The binder covers a varied stretch of DinB, a damage-inducible protein from Chloroflexota. At one side is a target loop with a phenylalanine set among glycines. Beside it lie helices bearing a cluster of histidines, along with glutamate and arginine, and beyond them are strands that present aromatic rings.

Target sequence: MQNNTIDKMFEYNLWANTQLIKLCKGLSDEQLEMEAKGVFGKIHPTLVHLIQAEGGYLNRMTGKRPWAEDLDWENMSMSDLLEKATLSGNRLIEMASQVDPAIQHTVDYQGQPFHYFNWTVVLQALYHGIEHRTQIKILLTHLGVEHPNLSAWDYTESLSF

The starting design is a minibinder of 63 residues with three helices: SDEFLDKLTDEQLKALQNAAENIYHNGNIGEDQEEDYDFVQFLSADQLFELEERVEEIEEEEQ

This is the structural model for those sequences.
């Protein structure tokens, strides 16, 4: 078994997503409607997007998403979302260090070429997670909800040394 | 300033912003407009804020 730094980064990513979804599962419908300056939207849609996007990154690197097609993401419960996040998070752990990082992609967006590498997608998957979890933590702060510490140090402590 | 956004037309910027708003406010992943919605996942937080600002300016100019 090979435990390199990339594997640890995605193990952290899954842990951080799981902690945050579990906390948000306890929020009332009223709390889930919170909006604020400096964030993109509401907690549930942002969590859905965060997790659904992991499948998109996996699809670009591997050609496959980790879930069935045609899921009702818009109406997904936090428990179902946790299940989906566990699947995509584990798949990222398995694949992120194994893809050839130098493979190049060119994709058109409405006639504009967009160039990237597999390593770009791996980086985006981590960065996107950090950015959107931060957005949700800002909303939790506005709600007066004590949000979890999601640092690398907190993850390390959780490993039961 | 963003080099990728600079390459898009005003109509493309508005389409991306509409997709982002539907994603983050309505939870709509856009089955029929998959390209716009799918591409939002590659935008950073800085790009999303810049996109919002640019579309606001475009719409103000079109009044």
């Amino acid at each position: 078994m090979q435990n390199n730094t990339i594997d640890k980064m995605f193990e952290y990513n899954l842990w951080a997503n799981t902690q945050l979804i579990k906390l948000c599962k306890g929020l009332s419908d009223e709390q889930l409607e919170m909006e604020a300056k400096g964030v993109f939207g509401k907690i549930h849609p942002t969590l859905v997007h965060l997790i659904q996007a992991e499948g998109g990154y996996l699809n670009r690197m591997t050609g496959k998403r980790p879930w069935a097609e045609d899921l009702d993401w818009e109406n997904m419960s936090m428990s179902d979302l946790l299940e989906k996040a566990t699947l995509s998070g584990n798949r990222l752990i398995e694949m992120a260090s194994q893809v050839d990082p130098a493979i190049q992609h060119t994709v058109d967006y409405q006639g504009q070429p967009f160039h990237y590498f597999n390593w770009t997608v791996v980086l985006q998957a981590l960065y996107h997670g950090i950015e959107h979890r931060t957005q949700i933590k800002i909303l939790l702060t506005h709600l007066g909800v004590e949000h979890p510490n999601l640092s690398a140090w907190d993850y390390t402590e959780s490993l039961s040394f | 300033s963003d080099e990728f956004l600079d390459k898009l037309t005003d109509e493309q910027l508005k389409a991306l912003q509409n997709a982002a708003e539907n994603i983050y406010h309505n939870g709509n992943i856009g089955e029929d407009q998959e390209e716009d919605y799918d591409f939002v996942q590659f935008l950073s937080a800085d790009q999303l804020f810049e996109l919002e600002e640019r579309v606001e300016e475009i719409e103000e100019e079109e009044q």

All structures and outcomes here are computed, not measured in an assay. Each mutant is made from the best design so far, called the parent, and compared with it. Mutations are always in the binder.

## Mutant 1: H25->Y

H25, in the binder's first helix, hydrogen-bonds to the backbone of target F40. With H25->Y, predicted binding worsens. The mutant cannot be placed reliably on the target, so there are no new contacts to explain the loss. The starting design remains the parent.

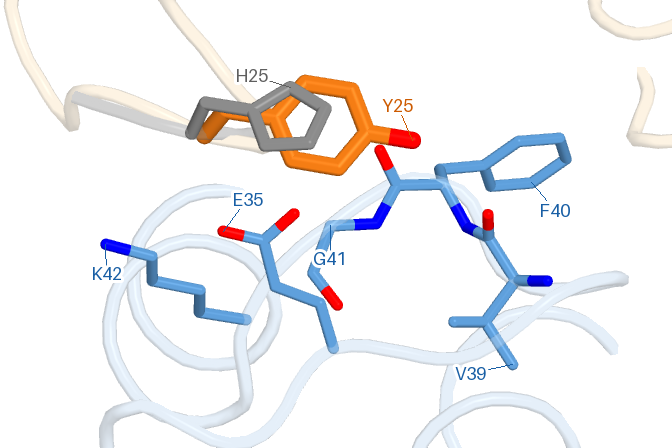
H25->Y laid onto the parent's pose near target F40, G41 and K42, with the old side chain gray, the new one orange and target residues blue. Here and below, any dashes link polar atoms that lie close in one sampled model; only those that persist from model to model count as bonds in the text.

## Mutant 2: Y24->L, N28->L, E35->K, F39->P

Binder Y24 lies against target F40, T46, H49 and H132, while N28 grazes target E74. In the second helix, binder E35 and F39 both touch target Y109.

Next to the parent, this mutant is predicted to bind worse, and its pose is uncertain. Losing aromatic rings or putting proline in a helix could be responsible, but the four mutations cannot be judged separately.

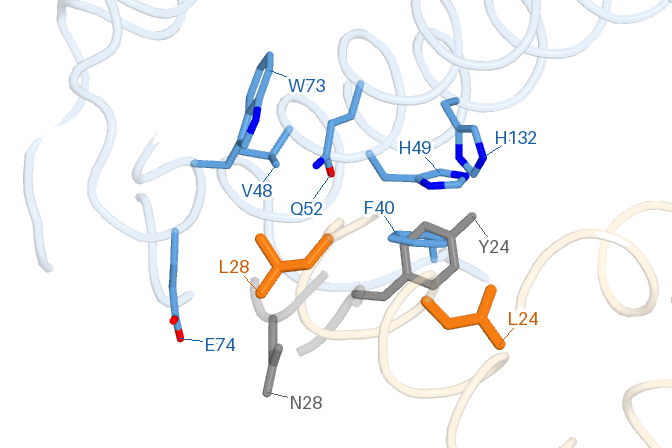
Y24->L and N28->L, with target F40, H49, E74 and H132.

## Mutant 3: G27->E, F42->D, L43->E, F49->Y

Binder G27 lightly brushes target P45 and E74, as L43 does target Q124 and H128. Binder F42 rests on target R60, and F49 on target G38 and F40.

Taken together, these mutations lower the predicted affinity, and no dependable pose emerges. Three new acidic side chains may be costly to draw out of water, though that is only an inference.

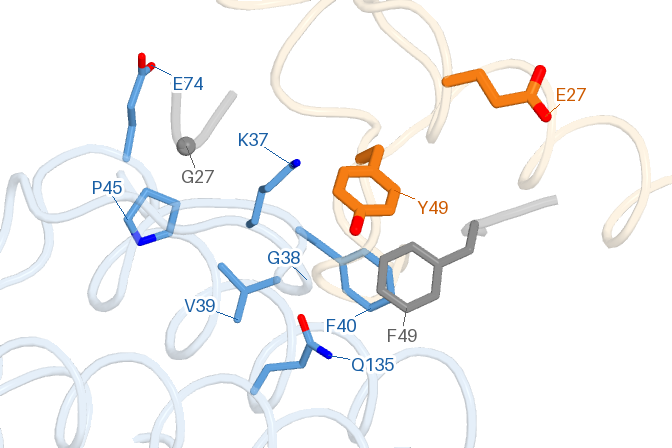
G27->E and F49->Y laid onto the parent's pose, near target G38, F40, P45 and E74.

## Mutant 4: Y24->F

Besides packing against the target, binder Y24 hydrogen-bonds to target H49 and H132. Y24->F removes only its hydroxyl group. What this produces is tighter predicted binding.

The ring still sits against target F40, H49 and H132, and the backbone bond to target K42 survives. Elsewhere, binder F4 gains contact with target Y109, and binder Q41 bonds to target R60. A buried hydroxyl must give up water, and its bonds to the histidines may not have repaid that cost. This mutant becomes the parent.

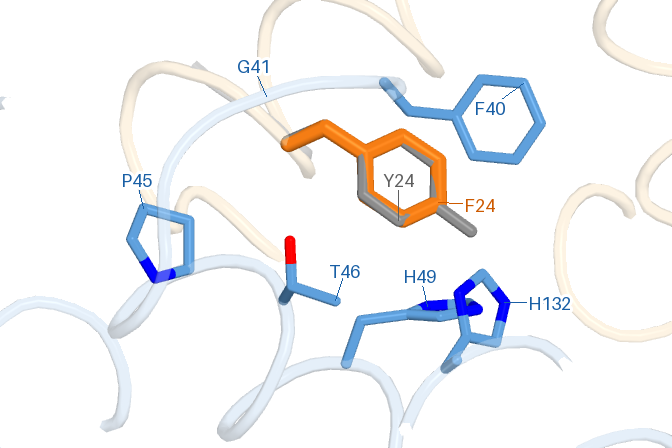
Y24->F among target F40, T46, H49 and H132.

## Mutant 5: F24->Q

F24->Q replaces the ring lying on target F40, H49 and H132 with a flexible, polar amide. Modelled binding is impaired, and the binder has no trustworthy placement. Together with the tyrosine comparison, this suggests that the site favors a nonpolar ring over a hydrogen-bonding group. F24 stays.

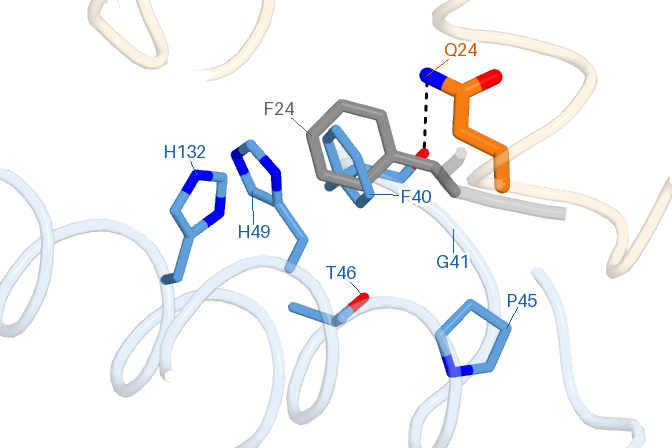
F24->Q beside target F40, H49 and H132.

## Mutant 6: H25->W

H25->W puts a much larger ring where histidine bonds to the backbone of target F40. The computed verdict is a loss.

Tryptophan keeps that bond and adds packing against target E35, F40, G41 and K42. Farther away, however, binder F4 leaves target Y109, and binder Q41 loses its packing against target Y57 and its bond to R60. Fitting the bulky ring may disturb the rest of the interface.

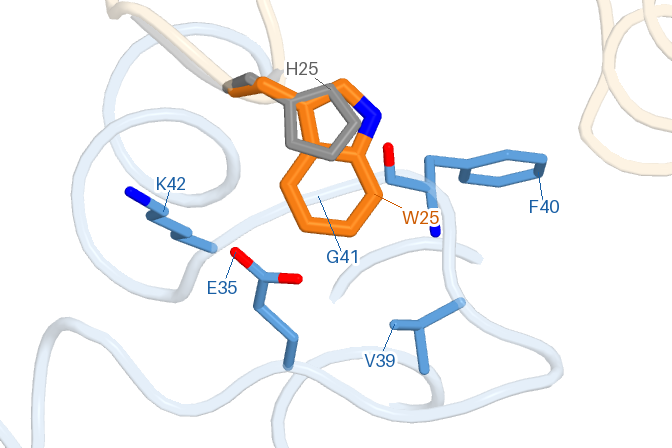
H25->W against target E35, F40, G41 and K42.

## Mutant 7: H25->F, A45->V

H25->F removes the side chain's ability to bond to the target backbone. A45->V enlarges a third-helix residue that touches target F40 and E131. With this pair, predicted binding improves.

Binder F25 spreads over target E35, F40, G41 and K42. V45 keeps a backbone bond to target E131 and reaches Q135, while binder A20 now meets target F40. Better nonpolar packing is a plausible reason, but neither mutation can take the credit alone. Both are carried forward.

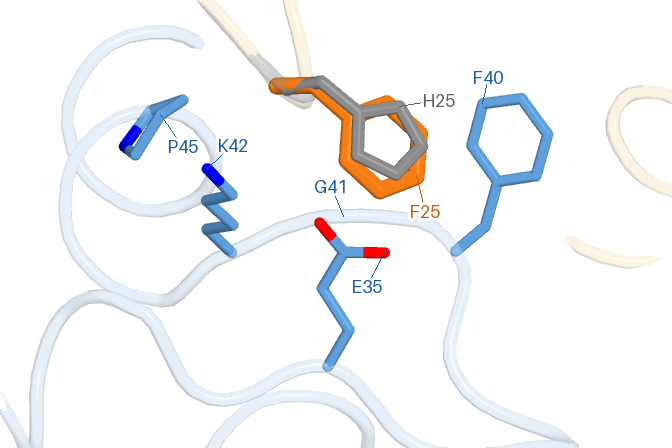
H25->F with target E35, F40, G41 and K42.

## Mutant 8: F49->L

Binder F49 covers G38, V39 and F40 of the target loop. Compared with the parent, the F49->L mutant is expected to bind worse.

Leucine only skims target G38 and F40, and binder F39 loses contact with target V107. Being hydrophobic seems insufficient here: a broad, flat ring probably covers the loop in a way that a shorter, branched side chain cannot.

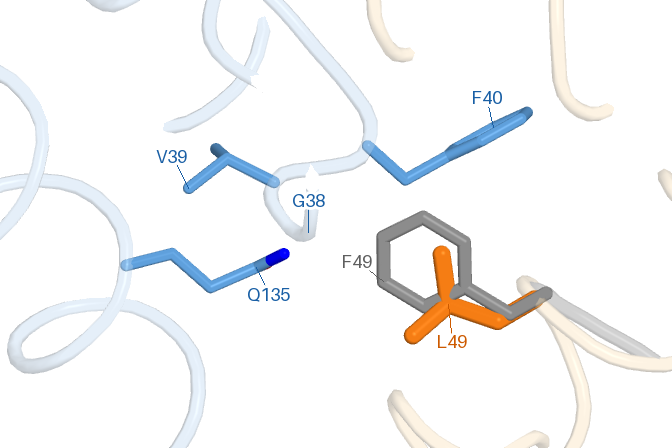
F49->L over target G38, V39 and F40.

## Mutant 9: Q41->E

Consider Q41->E, which adds a negative charge with little change of shape. The glutamine touches target A53, and its backbone bonds to target Y57 and Q124. Relative to the parent, predicted affinity is raised.

E41 retains those backbone bonds, packs against target G56 and Y57, and forms a salt bridge with target R60. Binder D38 loses its own bridge to that arginine, so the gain may reflect a better-placed partner for the same charge. E41 joins the parent.

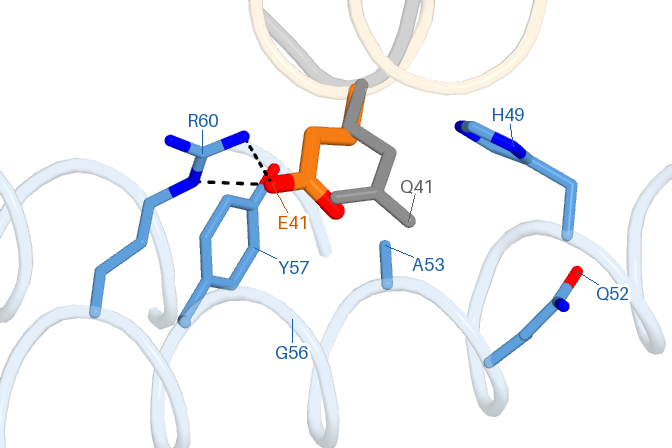
Q41->E near target A53, G56, Y57 and R60.

## Mutant 10: L16->V, F24->W, E35->F, F49->N

Binder L16 and E35 touch target Y109, and E35 also bonds to the backbone of target Q110. Binder F24 and F49 both lean on target F40. These mutations produce far weaker predicted binding.

With no reliable pose, the cause is open. Tryptophan may crowd the target histidines, asparagine offers little nonpolar surface, and phenylalanine cannot make glutamate's hydrogen bond.

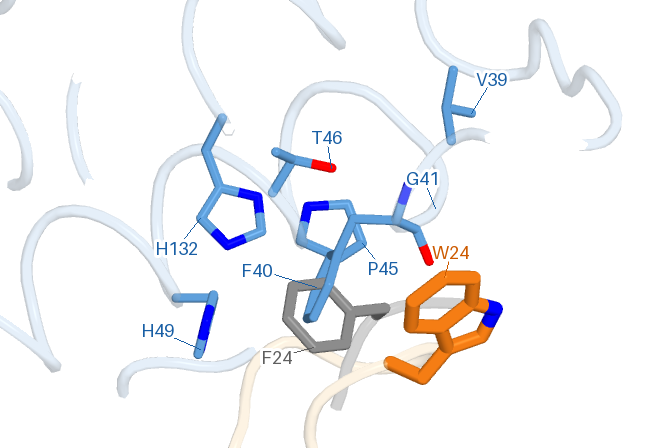
F24->W with target F40, T46, H49 and H132.

## Mutant 11: L48->E

L48, in the binder's third helix, rests against target F40. Under L48->E, computed binding is severely impaired.

The glutamate still touches F40 and hydrogen-bonds to target H49, H128 and H132, but the binder shifts. In its first helix, A20 leaves target F40, I23 leaves target H49, and F24 loses its backbone bond to target K42. The new bonds apparently cannot pay for burying a charge and displacing that helix.

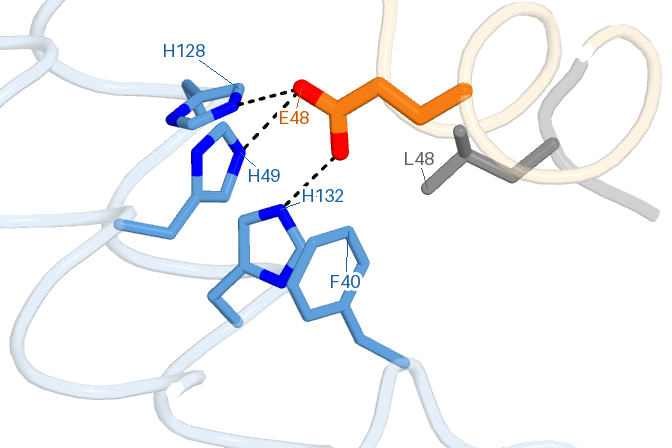
L48->E with target F40, H49, H128 and H132.

## Mutant 12: L16->W

L16->W enlarges a first-helix residue that contacts target Y109. The prediction comes out as a loss.

Tryptophan touches the same tyrosine and finds no additional partner. Elsewhere the changes are mixed: binder F39 regains target V107, for example, while binder I29 loses target W73. The contacts give no clear explanation.

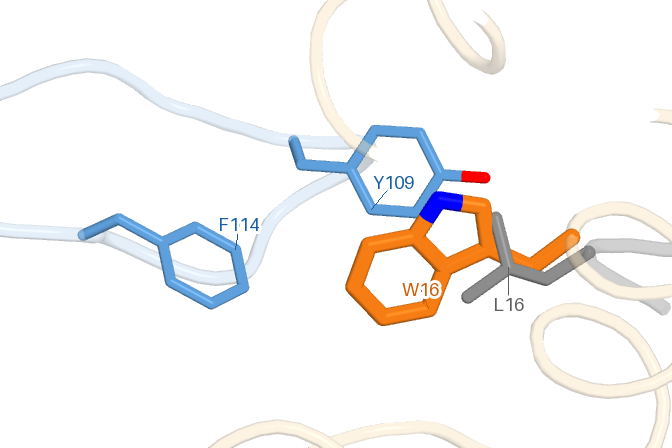
L16->W beside target Y109 and F114.

## Mutant 13: Y37->K, D38->E, V40->I, F42->M

All four positions are in the binder's second helix. Y37 has no steady partner, D38 grazes target R60, and V40 grazes target H49. F42 packs against target R60, V107, F114 and Y116. With these mutations, modelled binding improves.

E38 forms a salt bridge with target R65 and a backbone bond to R60. M42 keeps the old ring's partners except F114, while K37 and I40 hardly touch the target. Binder K7 also gains contacts with target P113 and F114. Glutamate's longer reach is an appealing explanation, but it is not tested alone. All four mutations pass into the parent.

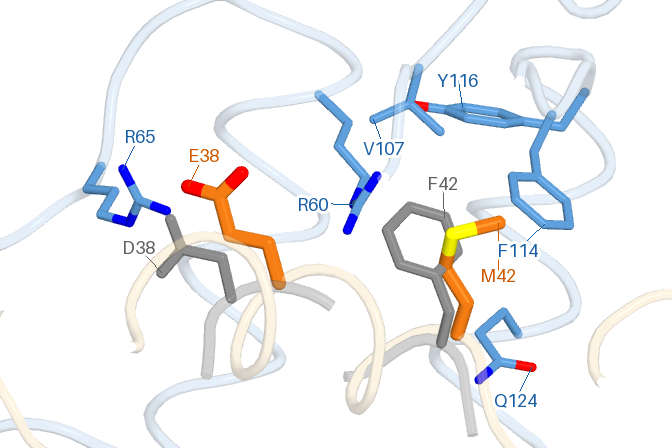
F42->M and D38->E with target R60, R65, V107 and Y116.

## Mutant 14: L8->H, E35->L

Binder L8, in the opening loop, touches target Y109. So does binder E35, which bonds to the backbone of target Q110 but sits near the like charge of target D108. Next to the parent, this mutant is predicted to bind far worse.

Its pose is unresolved. Any relief from charge repulsion seems outweighed, perhaps by removing the hydrogen-bonding side chain or by placing a more polar residue against Y109.

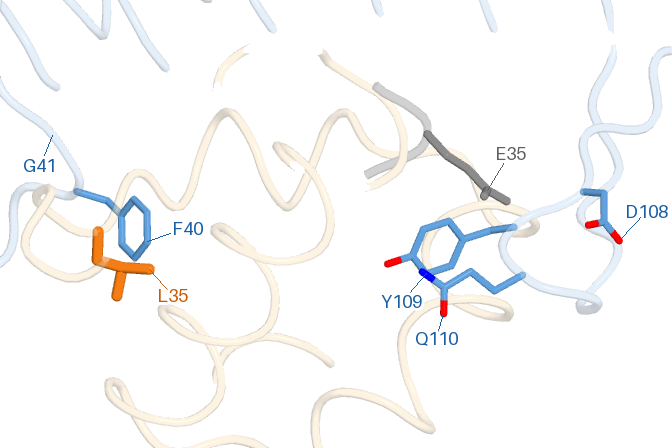
E35->L laid onto the parent's pose, with target D108, Y109 and Q110.

## Mutant 15: F24->Y, V45->S

Consider a hydroxyl at each of two positions. Binder F24 nestles against target F40, G41, T46, H49 and H132, and V45 against target E131 and Q135. Predicted affinity is lowered.

Y24 bonds again to target H49 and H132, and S45 adds a bond to target E131, but binder A20 and E52 both lose contact with target F40. The result agrees with the earlier preference for phenylalanine at position 24, although serine's share is unknown.

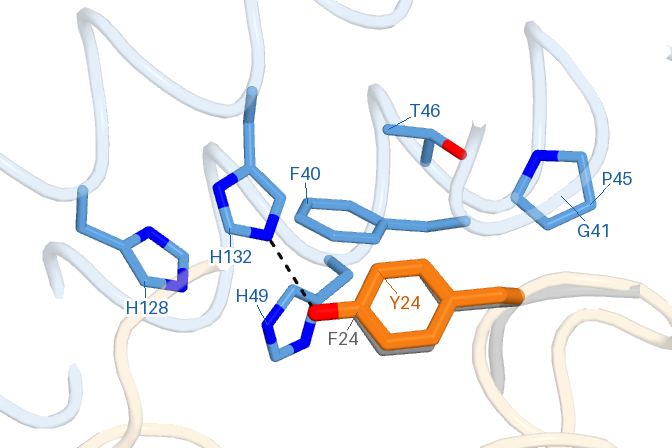
F24->Y among target F40, H49, H128 and H132.

## Mutant 16: N28->H

N28 sits in a binder loop, against target E74. What N28->H produces is essentially unaltered predicted binding. Histidine touches the same glutamate, suggesting that either polar side chain serves here. The parent keeps N28.

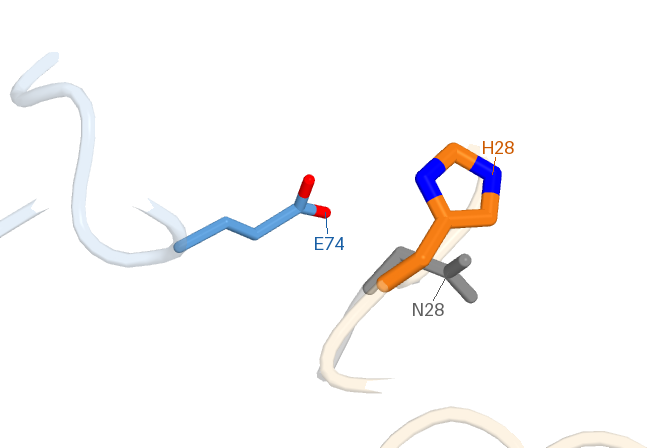
N28->H next to target E74.

## Mutant 17: F25->Y

Binder F25 lies on target E35, F40 and G41. Under F25->Y, computed binding is preserved at about the parent's level, so F25 stays.

Tyrosine keeps those contacts, reaches target K42 and bonds to the backbone of target G41, to no evident benefit. Tyrosine here was a predicted loss against histidine in the starting design, but both the residue replaced and the surrounding sequence now differ.

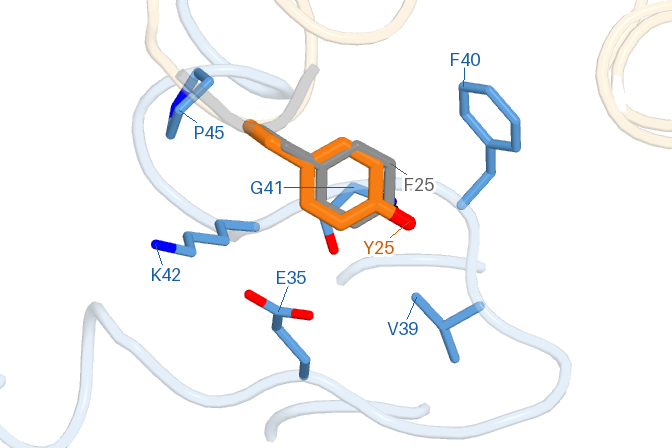
F25->Y with target E35, F40, G41 and K42.

## The best design

Mutant 13 is the best overall, with a confidently modelled interface and far better predicted binding than the start. It carries Y24->F, H25->F, Y37->K, D38->E, V40->I, Q41->E, F42->M and A45->V.

Final sequence: SDEFLDKLTDEQLKALQNAAENIFFNGNIGEDQEEDKEFIEMLSVDQLFELEERVEEIEEEEQ

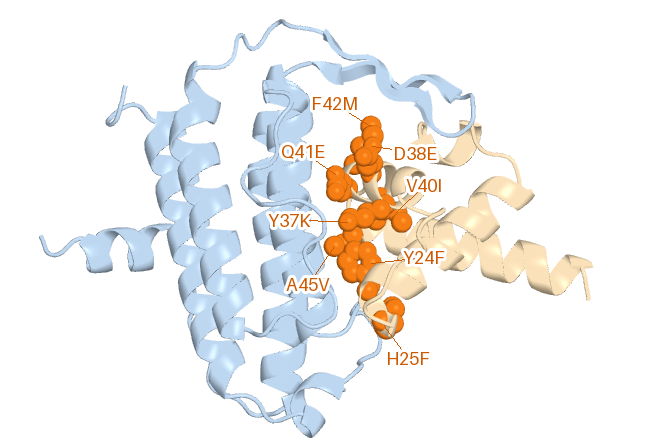
The final complex, with the target pale blue, the binder pale orange and the side chains that differ from the start as orange spheres.

## What this target wants

The predictions favor nonpolar cover around target F40 and the neighboring histidines. Single mutations support phenylalanine at binder positions 24 and 49, and leucine over glutamate at 48. Position 25 takes phenylalanine or tyrosine in the final design, and valine at 45 is supported only in combination with other changes.

Near target R60 and R65, the predictions favor acidic partners. The evidence is direct for glutamate at binder position 41, and less certain at 38. On the target's strands, binder F4, L8 and F39 cover Y109 and F114, while binder E35 and D36 hydrogen-bond around target Q110. These contacts look worth keeping, though none is tested alone.

The predictions argue against polar replacements at binder positions 24 and 48, leucine in place of the ring at 49, and tryptophan at 16 or 25. Above all, they discourage trading nonpolar packing for hydrogen bonds to the target histidines: each mutant shown to add such bonds is predicted to bind worse than its parent.